# Fitting a nanobody to an XRE-family transcriptional regulator

How can a binder cover a surface where charged and nonpolar side chains lie side by side? Burying nonpolar groups is generally favorable, but a charge that loses its water needs a polar partner in return. That is the problem posed by this largely helical site on an XRE-family transcriptional regulator from Bacillota, a protein resembling the bacteriophage lambda C1 repressor.

Target sequence: MLTPFGKFSRKLRIDNGELLKDMAGKLGVTSSYLSAVENGKRNAPHEWIDKISDLYSLSPEDRNDLMQAVQASQKVVKIDFEGISSEDRNAILALAREFKSLDEGDKEKIKNILLKNKKRRG

Starting nanobody (VHH) sequence: EVQLLESGGGEVQPGGSLRLSCAASGFSVSDYPMSWYRQAPGKQREWVSVITRSGTTYYAESVKGRFTISRDNAKNTLYLQMSSLRAEDTAVYYCAKILRFSPGSDSSGLAYWGQGTLVTVKP

Predicted complex (target, then binder):
Amino acid sequence: MLTPFGKFSRKLRIDNGELLKDMAGKLGVTSSYLSAVENGKRNAPHEWIDKISDLYSLSPEDRNDLMQAVQASQKVVKIDFEGISSEDRNAILALAREFKSLDEGDKEKIKNILLKNKKRRG
Amino acid sequence: EVQLLESGGGEVQPGGSLRLSCAASGFSVSDYPMSWYRQAPGKQREWVSVITRSGTTYYAESVKGRFTISRDNAKNTLYLQMSSLRAEDTAVYYCAKILRFSPGSDSSGLAYWGQGTLVTVKP
Repeated sequence: MLTPFGKFSRKLRIDNGELLKDMAGKLGVTSSYLSAVENGKRNAPHEWIDKISDLYSLSPEDRNDLMQAVQASQKVVKIDFEGISSEDRNAILALAREFKSLDEGDKEKIKNILLKNKKRRG
Repeated sequence: EVQLLESGGGEVQPGGSLRLSCAASGFSVSDYPMSWYRQAPGKQREWVSVITRSGTTYYAESVKGRFTISRDNAKNTLYLQMSSLRAEDTAVYYCAKILRFSPGSDSSGLAYWGQGTLVTVKP
């Protein structure tokens, strides 16, 4: 299943008569890597927005569409648990799993703890 | 009407050099990304190099360090300087105009291709 980015990149290839390996070569990655990004198994690297815009001479409007497609395609964050206790890892994973189902009051409490409210009576 | 005419191909010894030219008409080579592709007998066409509108160059890993893409805007001509040529570089080389494309608008670009010029690397 193609992400919004994958739909964008595939249309670019089709209209330019390119193979997957051609675009992957331009981006400096393997065909497997590009396919994984297109299908949402990897996040698109942020630098691809400017690189694709340059490679394909996108207008400012088209670059903005690409940026929105990349943002809409990013569903996964990788967290490195090196040096993190098993208890802390489980808490992080529980937060990732449950955050969006919390009520807004609880979300705000968690945001305040994690984001350190600069205006807090300090 | 857009036309692309490749020239400069021929036979060369391994380790030799050739300079390919692509004379363009119907558009300015400075206004579009311009690419070289190649196709060896019985193989899929593969991308070789591109020069973007801003002048940034990119190369396939197999040619990096040996090939140089450039353009001369006054002559409206794209070049590929090939050096340290190897047998696996034997192919028909094509110049291509990469069109601007936007999936979010109705402007669909058309890639234009020349007829190709044969490069043969022989012992």

All structures and binding outcomes here are computed rather than measured. Numbering is sequential along each chain and follows no antibody scheme. Every substitution is made in the binder, and each trial is compared with the parent sequence, the best design up to that point.

## Trial 1: Tyr58→Trp/Pro103→Phe

Q: True or false: Tyr58→Trp/Pro103→Phe is predicted to cost the nanobody some binding.

A: True, predicted binding falls. In the parent sequence, CDR2 Tyr58 rests against target Lys51 and Leu55, while CDR3 Pro103 has no consistent partner. With both side chains enlarged, the binder cannot be placed reliably, so contacts offer no explanation.

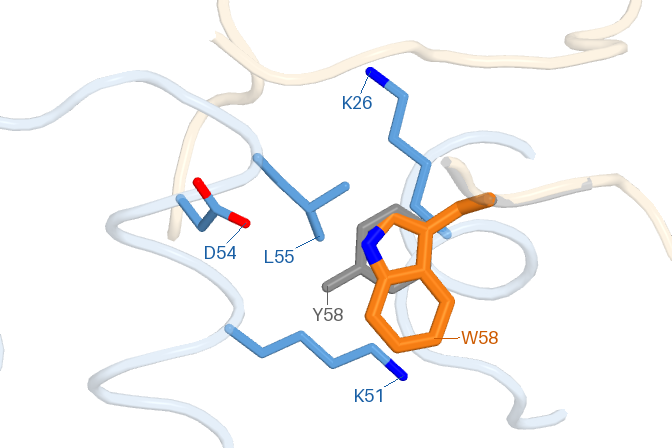
Tyr58→Trp overlaid on the parent pose, with the old side chain gray, the new one orange, and target Lys26, Lys51, Asp54 and Leu55 blue. Only one of the repeated predictions is pictured each time, with dashes for its possible hydrogen bonds; the description keeps to bonds found in a majority of the models.

## Trial 2: Tyr58→Arg/Ile98→Thr

Q: Is predicted binding gained or reduced with Tyr58→Arg/Ile98→Thr?

A: Reduced. Arginine would bring positive charge near target Lys51, and threonine shrinks the CDR3 side chain that lies against target Tyr56. Either might hurt, but the variant's binding geometry is uncertain.

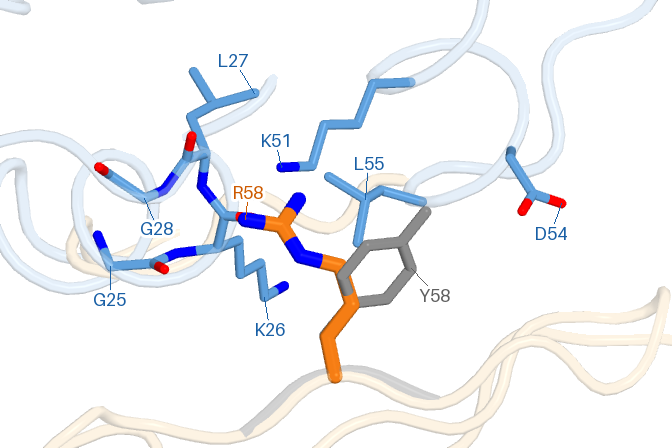
Tyr58→Arg overlaid on the parent pose, with target Lys26, Lys51 and Leu55.

## Trial 3: Arg53→Glu/Arg100→Ile

Q: Is Arg53→Glu/Arg100→Ile expected to bind better or worse than the parent sequence?

A: Worse. Both arginines meet target Ser57, CDR2 Arg53 through a hydrogen bond and CDR3 Arg100 through packing. No dependable complex emerges, though losing positive charge may be unhelpful at a site with several acidic residues.

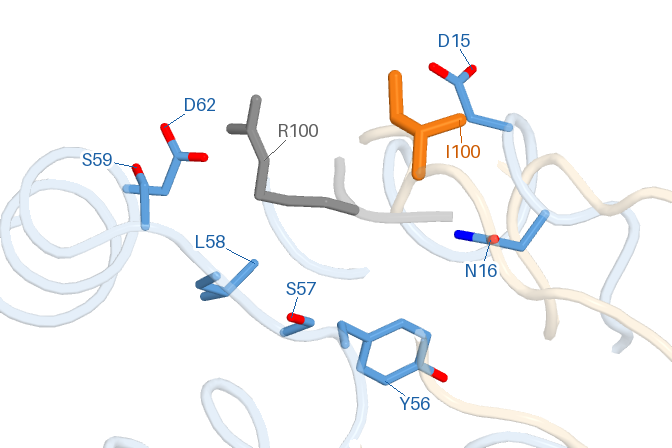
Arg100→Ile overlaid on the parent pose, with target Tyr56, Ser57 and Asp62.

## Trial 4: Leu99→Ala

Q: True or false: Leu99→Ala weakens modelled binding.

A: False; modelled binding improves greatly, and this becomes the parent sequence. CDR3 residue 99 hydrogen-bonds to target Asn16 through its backbone, so trimming the side chain preserves the bond. Binder Ile98 now also reaches that asparagine, while binder Pro33 loses contact with target Tyr56. A small methyl group probably lets the loop settle more comfortably.

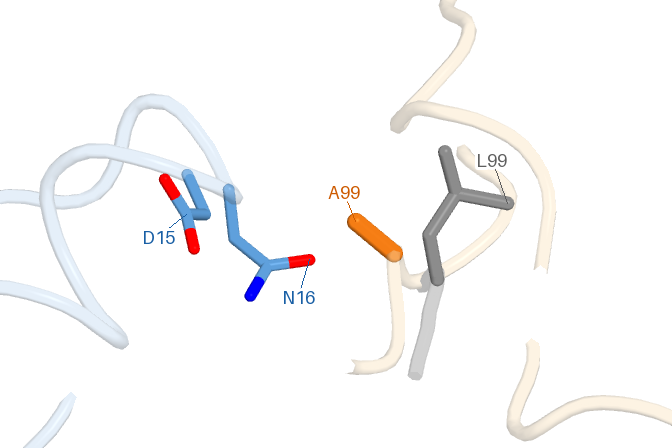
Leu99→Ala with target Asp15 and Asn16.

## Trial 5: Thr52→Lys

Q: Does Thr52→Lys raise or reduce computed binding?

A: It reduces it sharply. CDR2 Thr52 both touches and hydrogen-bonds to target Asp54. Lysine offers a complementary charge, yet yields no trustworthy arrangement of the complex. It may be too long for the space threonine occupies.

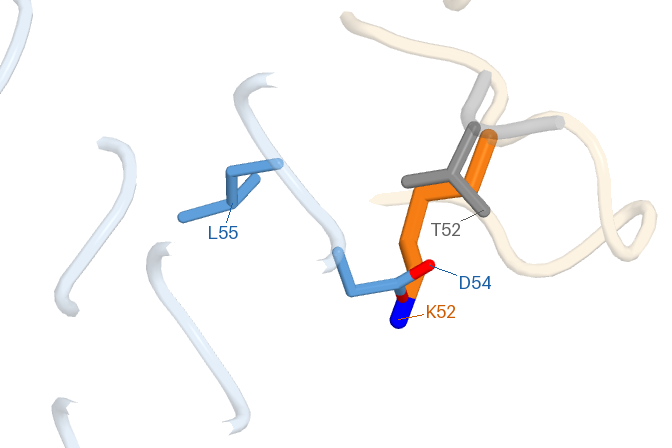
Thr52→Lys overlaid on the parent pose, with target Asp54 and Leu55.

## Trial 6: Arg100→Ile/Phe101→Tyr

Q: Is Arg100→Ile/Phe101→Tyr predicted to bind better or worse than the parent sequence?

A: Far worse. In CDR3, Tyr101 keeps phenylalanine's contacts with target Lys11, Leu12 and Asp62 and adds target Phe8. Ile100, like the arginine, only grazes the surface, and binder Ile98 loses target Asn16. The cost could come from the missing charge or from burying a new hydroxyl.

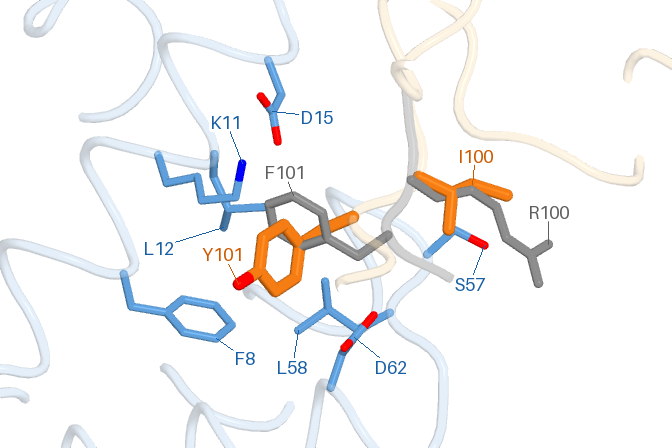
Arg100→Ile/Phe101→Tyr with target Phe8, Lys11, Leu12, Ser57 and Asp62.

## Trial 7: Arg100→Tyr

Q: True or false: Arg100→Tyr is expected to cost some binding.

A: True, and the predicted loss is large. Arginine only brushes target Ser57, and tyrosine only brushes target Tyr56 and Leu58. Binder Pro33 regains target Tyr56, but binder Ile98 again loses target Asn16. Such light contacts at position 100 hardly explain the loss; arginine may contribute through longer-range attraction or loop shape.

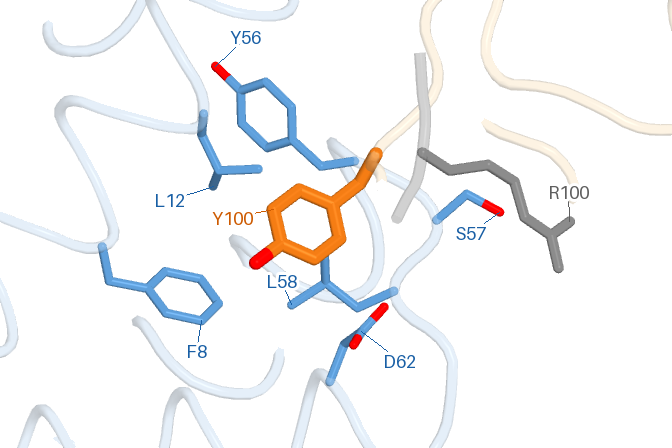
Arg100→Tyr with target Tyr56, Ser57, Leu58 and Asp62.

## Trial 8: Tyr58→Ile/Ala99→Thr

Q: Is modelled binding gained or reduced with Tyr58→Ile/Ala99→Thr?

A: Greatly reduced. Where tyrosine lies against target Lys51 and Leu55, isoleucine merely skims target Lys26 and Leu55. Thr99 keeps the backbone bond to target Asn16, but binder Phe101 loses target Asp62. Both the missing ring and crowding by branched threonine are plausible causes.

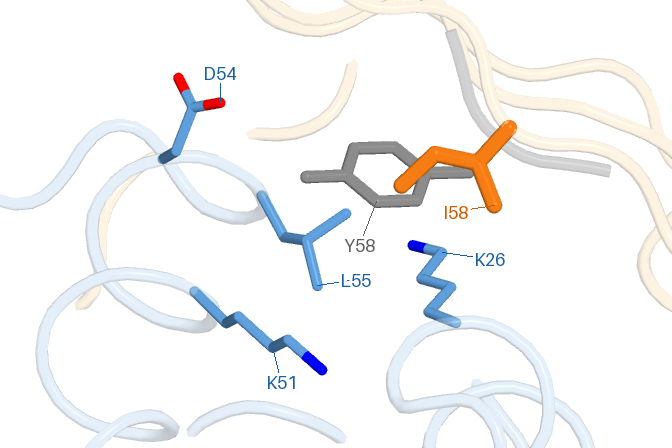
Tyr58→Ile with target Lys26, Lys51 and Leu55.

## Trial 9: Thr52→Gly/Phe101→Arg

Q: In the predictions, does Thr52→Gly/Phe101→Arg bind better or worse than the parent sequence?

A: Neither; it is about the same and is not carried forward. Glycine gives up the hydrogen bond to target Asp54. Arg101 trades target Lys11 for Phe8, keeps Leu12 and forms a salt bridge with target Asp62. Binder Pro33 gains target Leu55 and Tyr56, and binder Val50 gains target Lys26. These gains may offset the losses.

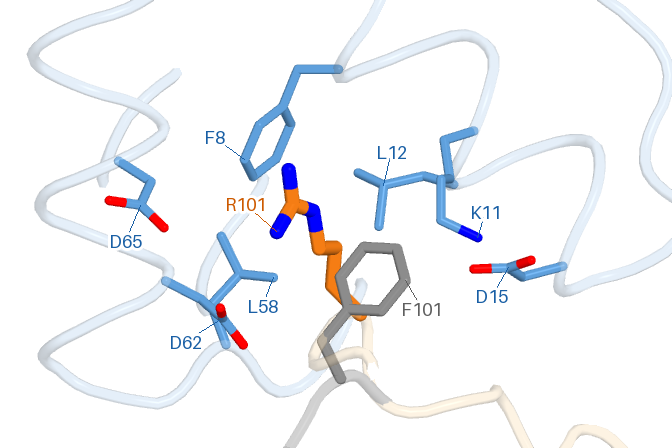
Phe101→Arg with target Phe8, Lys11, Leu12 and Asp62.

## Trial 10: Thr52→Ile

Q: True or false: Thr52→Ile lowers predicted binding.

A: True, by a wide margin. Isoleucine touches target Asp54 and Leu55 but lacks the hydroxyl that bonds to the aspartate. Binder Ser54 also loses its bond there, and binder Phe101 loses target Leu12, although binder Pro33 gains target Leu55. Nonpolar bulk beside a carboxylate probably disrupts its polar partnerships.

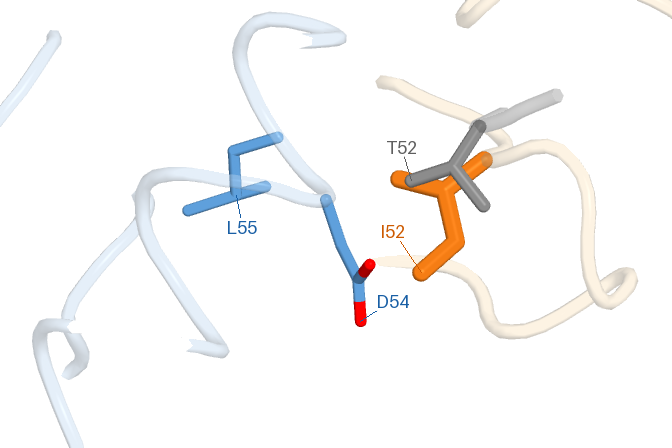
Thr52→Ile with target Asp54 and Leu55.

## Trial 11: Ala99→Glu/Pro103→Ser

Q: Is computed binding gained or reduced with Ala99→Glu/Pro103→Ser?

A: Much reduced. Residue 99 loses its backbone bond to target Asn16, and Ser103 makes only glancing contact with target Asp62 and Asp65. Binder Pro33 and Thr52 gain target Tyr56 and Leu55, respectively. Glutamate may be too large, or be repelled by target Asp15, but this pair cannot isolate its effect.

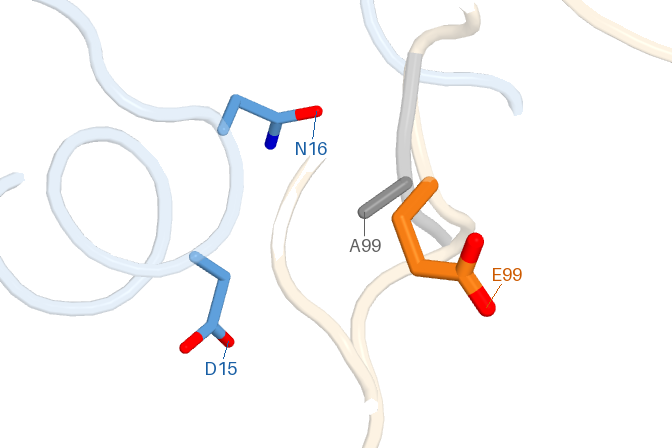
Ala99→Glu with target Asp15 and Asn16.

## Trial 12: Tyr58→Phe/Arg100→Tyr

Q: Is Tyr58→Phe/Arg100→Tyr expected to bind better or worse than the parent sequence?

A: Far worse. The ring beside target Lys51 and Leu55 loses its hydroxyl, the arginine near target Ser57 is gone, and the new contacts are too uncertain to read. Arg100→Tyr already does badly alone, so this says little about phenylalanine.

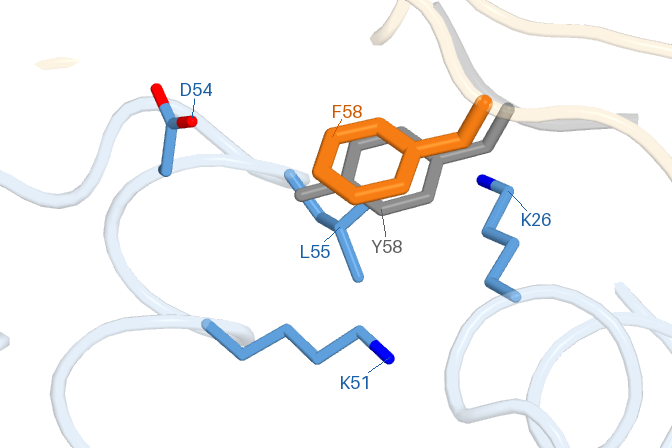
Tyr58→Phe with target Lys51, Asp54 and Leu55.

## Trial 13: Thr56→Asn/Ile98→Gln

Q: True or false: Thr56→Asn/Ile98→Gln costs the nanobody some predicted binding.

A: False; it gains predicted binding, and both substitutions enter the parent sequence. In CDR2, Asn56 turns threonine's faint contact with target Asp54 into a hydrogen bond. Gln98 exchanges packing against target Asn16 and Tyr56 for hydrogen bonds to target Lys26 and the backbone of target Leu55. Amides can both donate and accept hydrogen bonds, which may suit this mixed surface, though neither substitution can be credited alone.

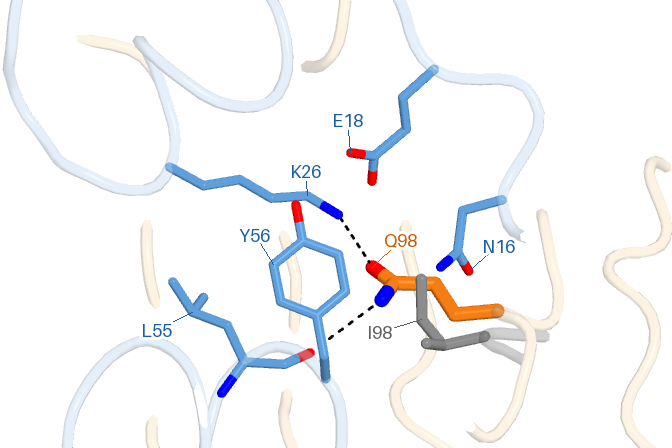
Ile98→Gln with target Asn16, Lys26, Leu55 and Tyr56.

## Trial 14: Pro33→Trp/Ala111→Asn

Q: Does modelled binding rise or fall with Pro33→Trp/Ala111→Asn?

A: It falls steeply. CDR1 Pro33 sits against target Ser57, and CDR3 Ala111 lightly touches target Asp15 and Asn16. The larger replacements may not fit, but there is no convincing model of the complex to confirm it.

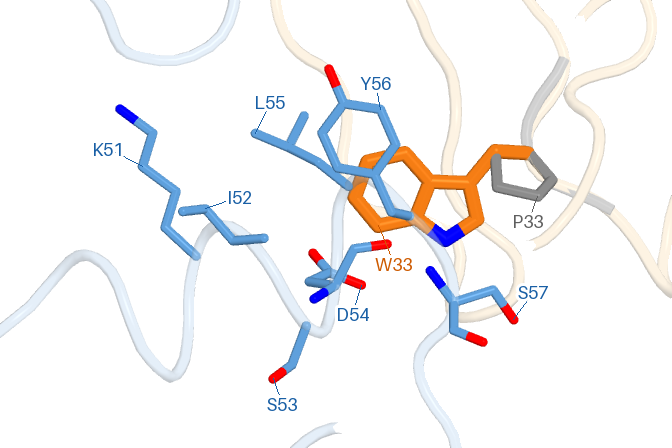
Pro33→Trp overlaid on the parent pose, with target Leu55, Tyr56 and Ser57.

## Trial 15: Ala99→Lys/Pro103→Tyr

Q: Is Ala99→Lys/Pro103→Tyr predicted to bind better or worse than the parent sequence?

A: Worse. Lys99 retains alanine's contact with target Asp15 and its backbone bond to target Asn16. Tyr103 lies against target Lys11 and Asp65, whereas proline just grazes target Asp62. These contacts do not explain the decline: touching more of the target need not improve a design.

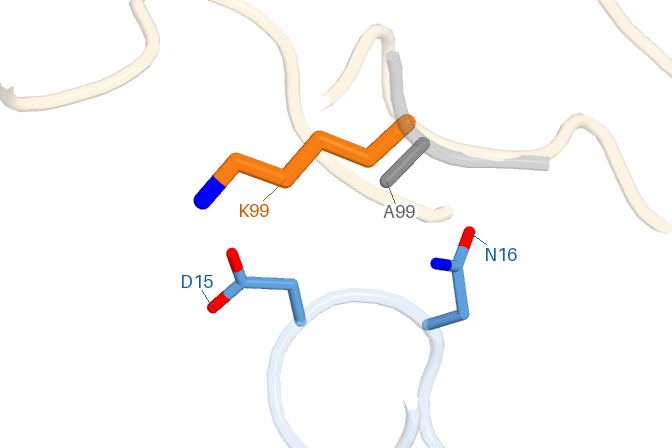
Ala99→Lys with target Asp15 and Asn16.

## Trial 16: Tyr58→Gln/Ala99→Gln

Q: True or false: Tyr58→Gln/Ala99→Gln weakens computed binding.

A: True, severely. In this parent sequence, Tyr58 hydrogen-bonds to target Asp54 as well as touching target Lys51 and Leu55, and Ala99 sits against target Asp15 and Asn16. The variant's position is unresolved. Glutamine may be a poor stand-in for both a flat ring and a methyl group.

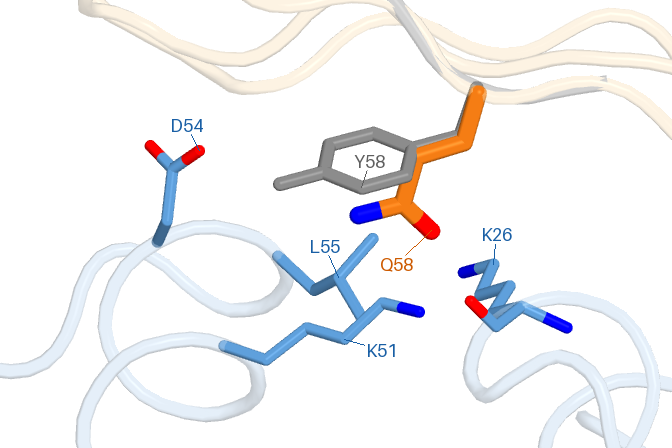
Tyr58→Gln overlaid on the parent pose, with target Lys51, Asp54 and Leu55.

## Trial 17: Gln98→Ala/Pro103→Ser

Q: Is predicted binding gained or reduced with Gln98→Ala/Pro103→Ser?

A: Gained, and both substitutions are kept. Ala98 gives up glutamine's hydrogen bonds and only skims target Asn16. Ser103 goes well beyond proline's faint contact, touching target Phe8 and hydrogen-bonding to target Asp62 and Asp65, with a backbone bond to Asp62 too. Binder Ser102 gains a backbone bond to target Lys11, and binder Ser107 bonds to target Asp15.

Serine supplies a hydroxyl and a backbone NH that proline lacks, both suited to carboxylates. Yet it makes no such bonds alongside Glu99 in trial 11, so any benefit probably depends on the rest of the loop.

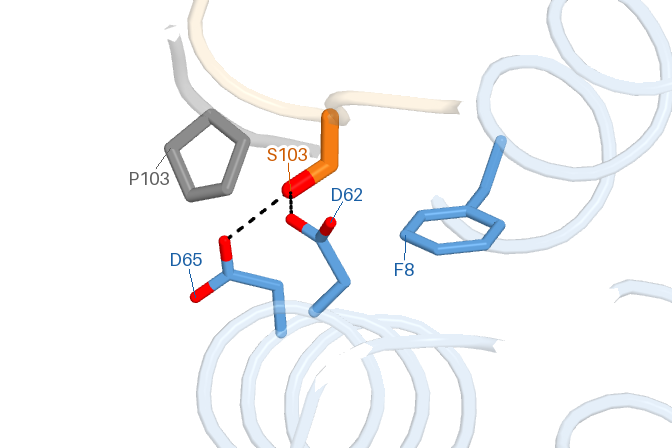
Pro103→Ser with the earlier binder overlaid on the new pose, showing target Phe8, Asp62 and Asp65.

## The resulting design

The best design overall comes from trial 17. It carries Thr56→Asn/Ile98→Ala/Leu99→Ala/Pro103→Ser relative to the start, has a confidently modelled interface and is predicted to bind far better.

Final sequence: EVQLLESGGGEVQPGGSLRLSCAASGFSVSDYPMSWYRQAPGKQREWVSVITRSGNTYYAESVKGRFTISRDNAKNTLYLQMSSLRAEDTAVYYCAKAARFSSGSDSSGLAYWGQGTLVTVKP

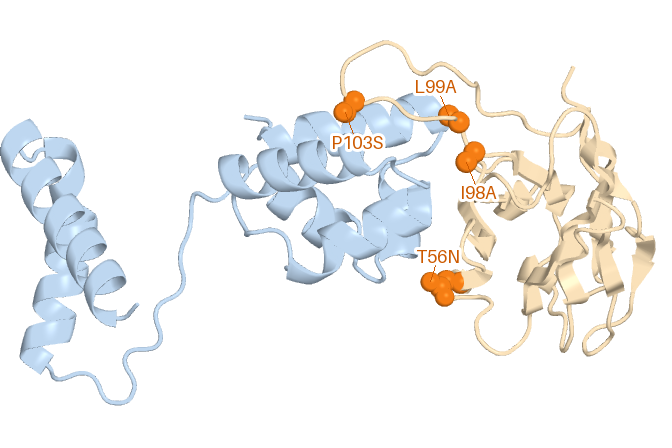
The whole final complex, with the target pale blue, the binder pale orange and the side chains that differ from the start as orange spheres.

## What this target wants from a binder

In CDR2, the predictions favor hydrogen-bond donors around target Asp54: binder Thr52, Ser54, Asn56 and Tyr58, whose ring also covers target Lys51 and Leu55. Every variant replacing that tyrosine fares worse, though each carries a second substitution.

In CDR3, they favor a small side chain at 99, where the backbone meets target Asn16; alanine here is the only gain traced to a single substitution. Arg100 is worth keeping despite its sparse contacts. Phe101 covers a patch including target Phe8, Leu12 and Leu58, although arginine is tolerated there alongside Gly52. Ala98 and Ser103 are favored as a pair, with the loop's serines bonding to target Lys11, Asp15, Asp62 and Asp65.

The framework, unchanged throughout, also carries part of the modelled interface. Binder Tyr37 bonds to target Glu18, binder Arg45 bonds to the backbone of target Gly17, and binder Trp47 lies across target Asp22, Gly25 and Lys26.

The predictions disfavor long or bulky nonpolar side chains at binder position 52, leucine at 99 and tyrosine at 100. Paired substitutions also argue, less directly, against other residues larger than alanine at 99, aromatic rings at 103, and enlarging 33 and 111 together.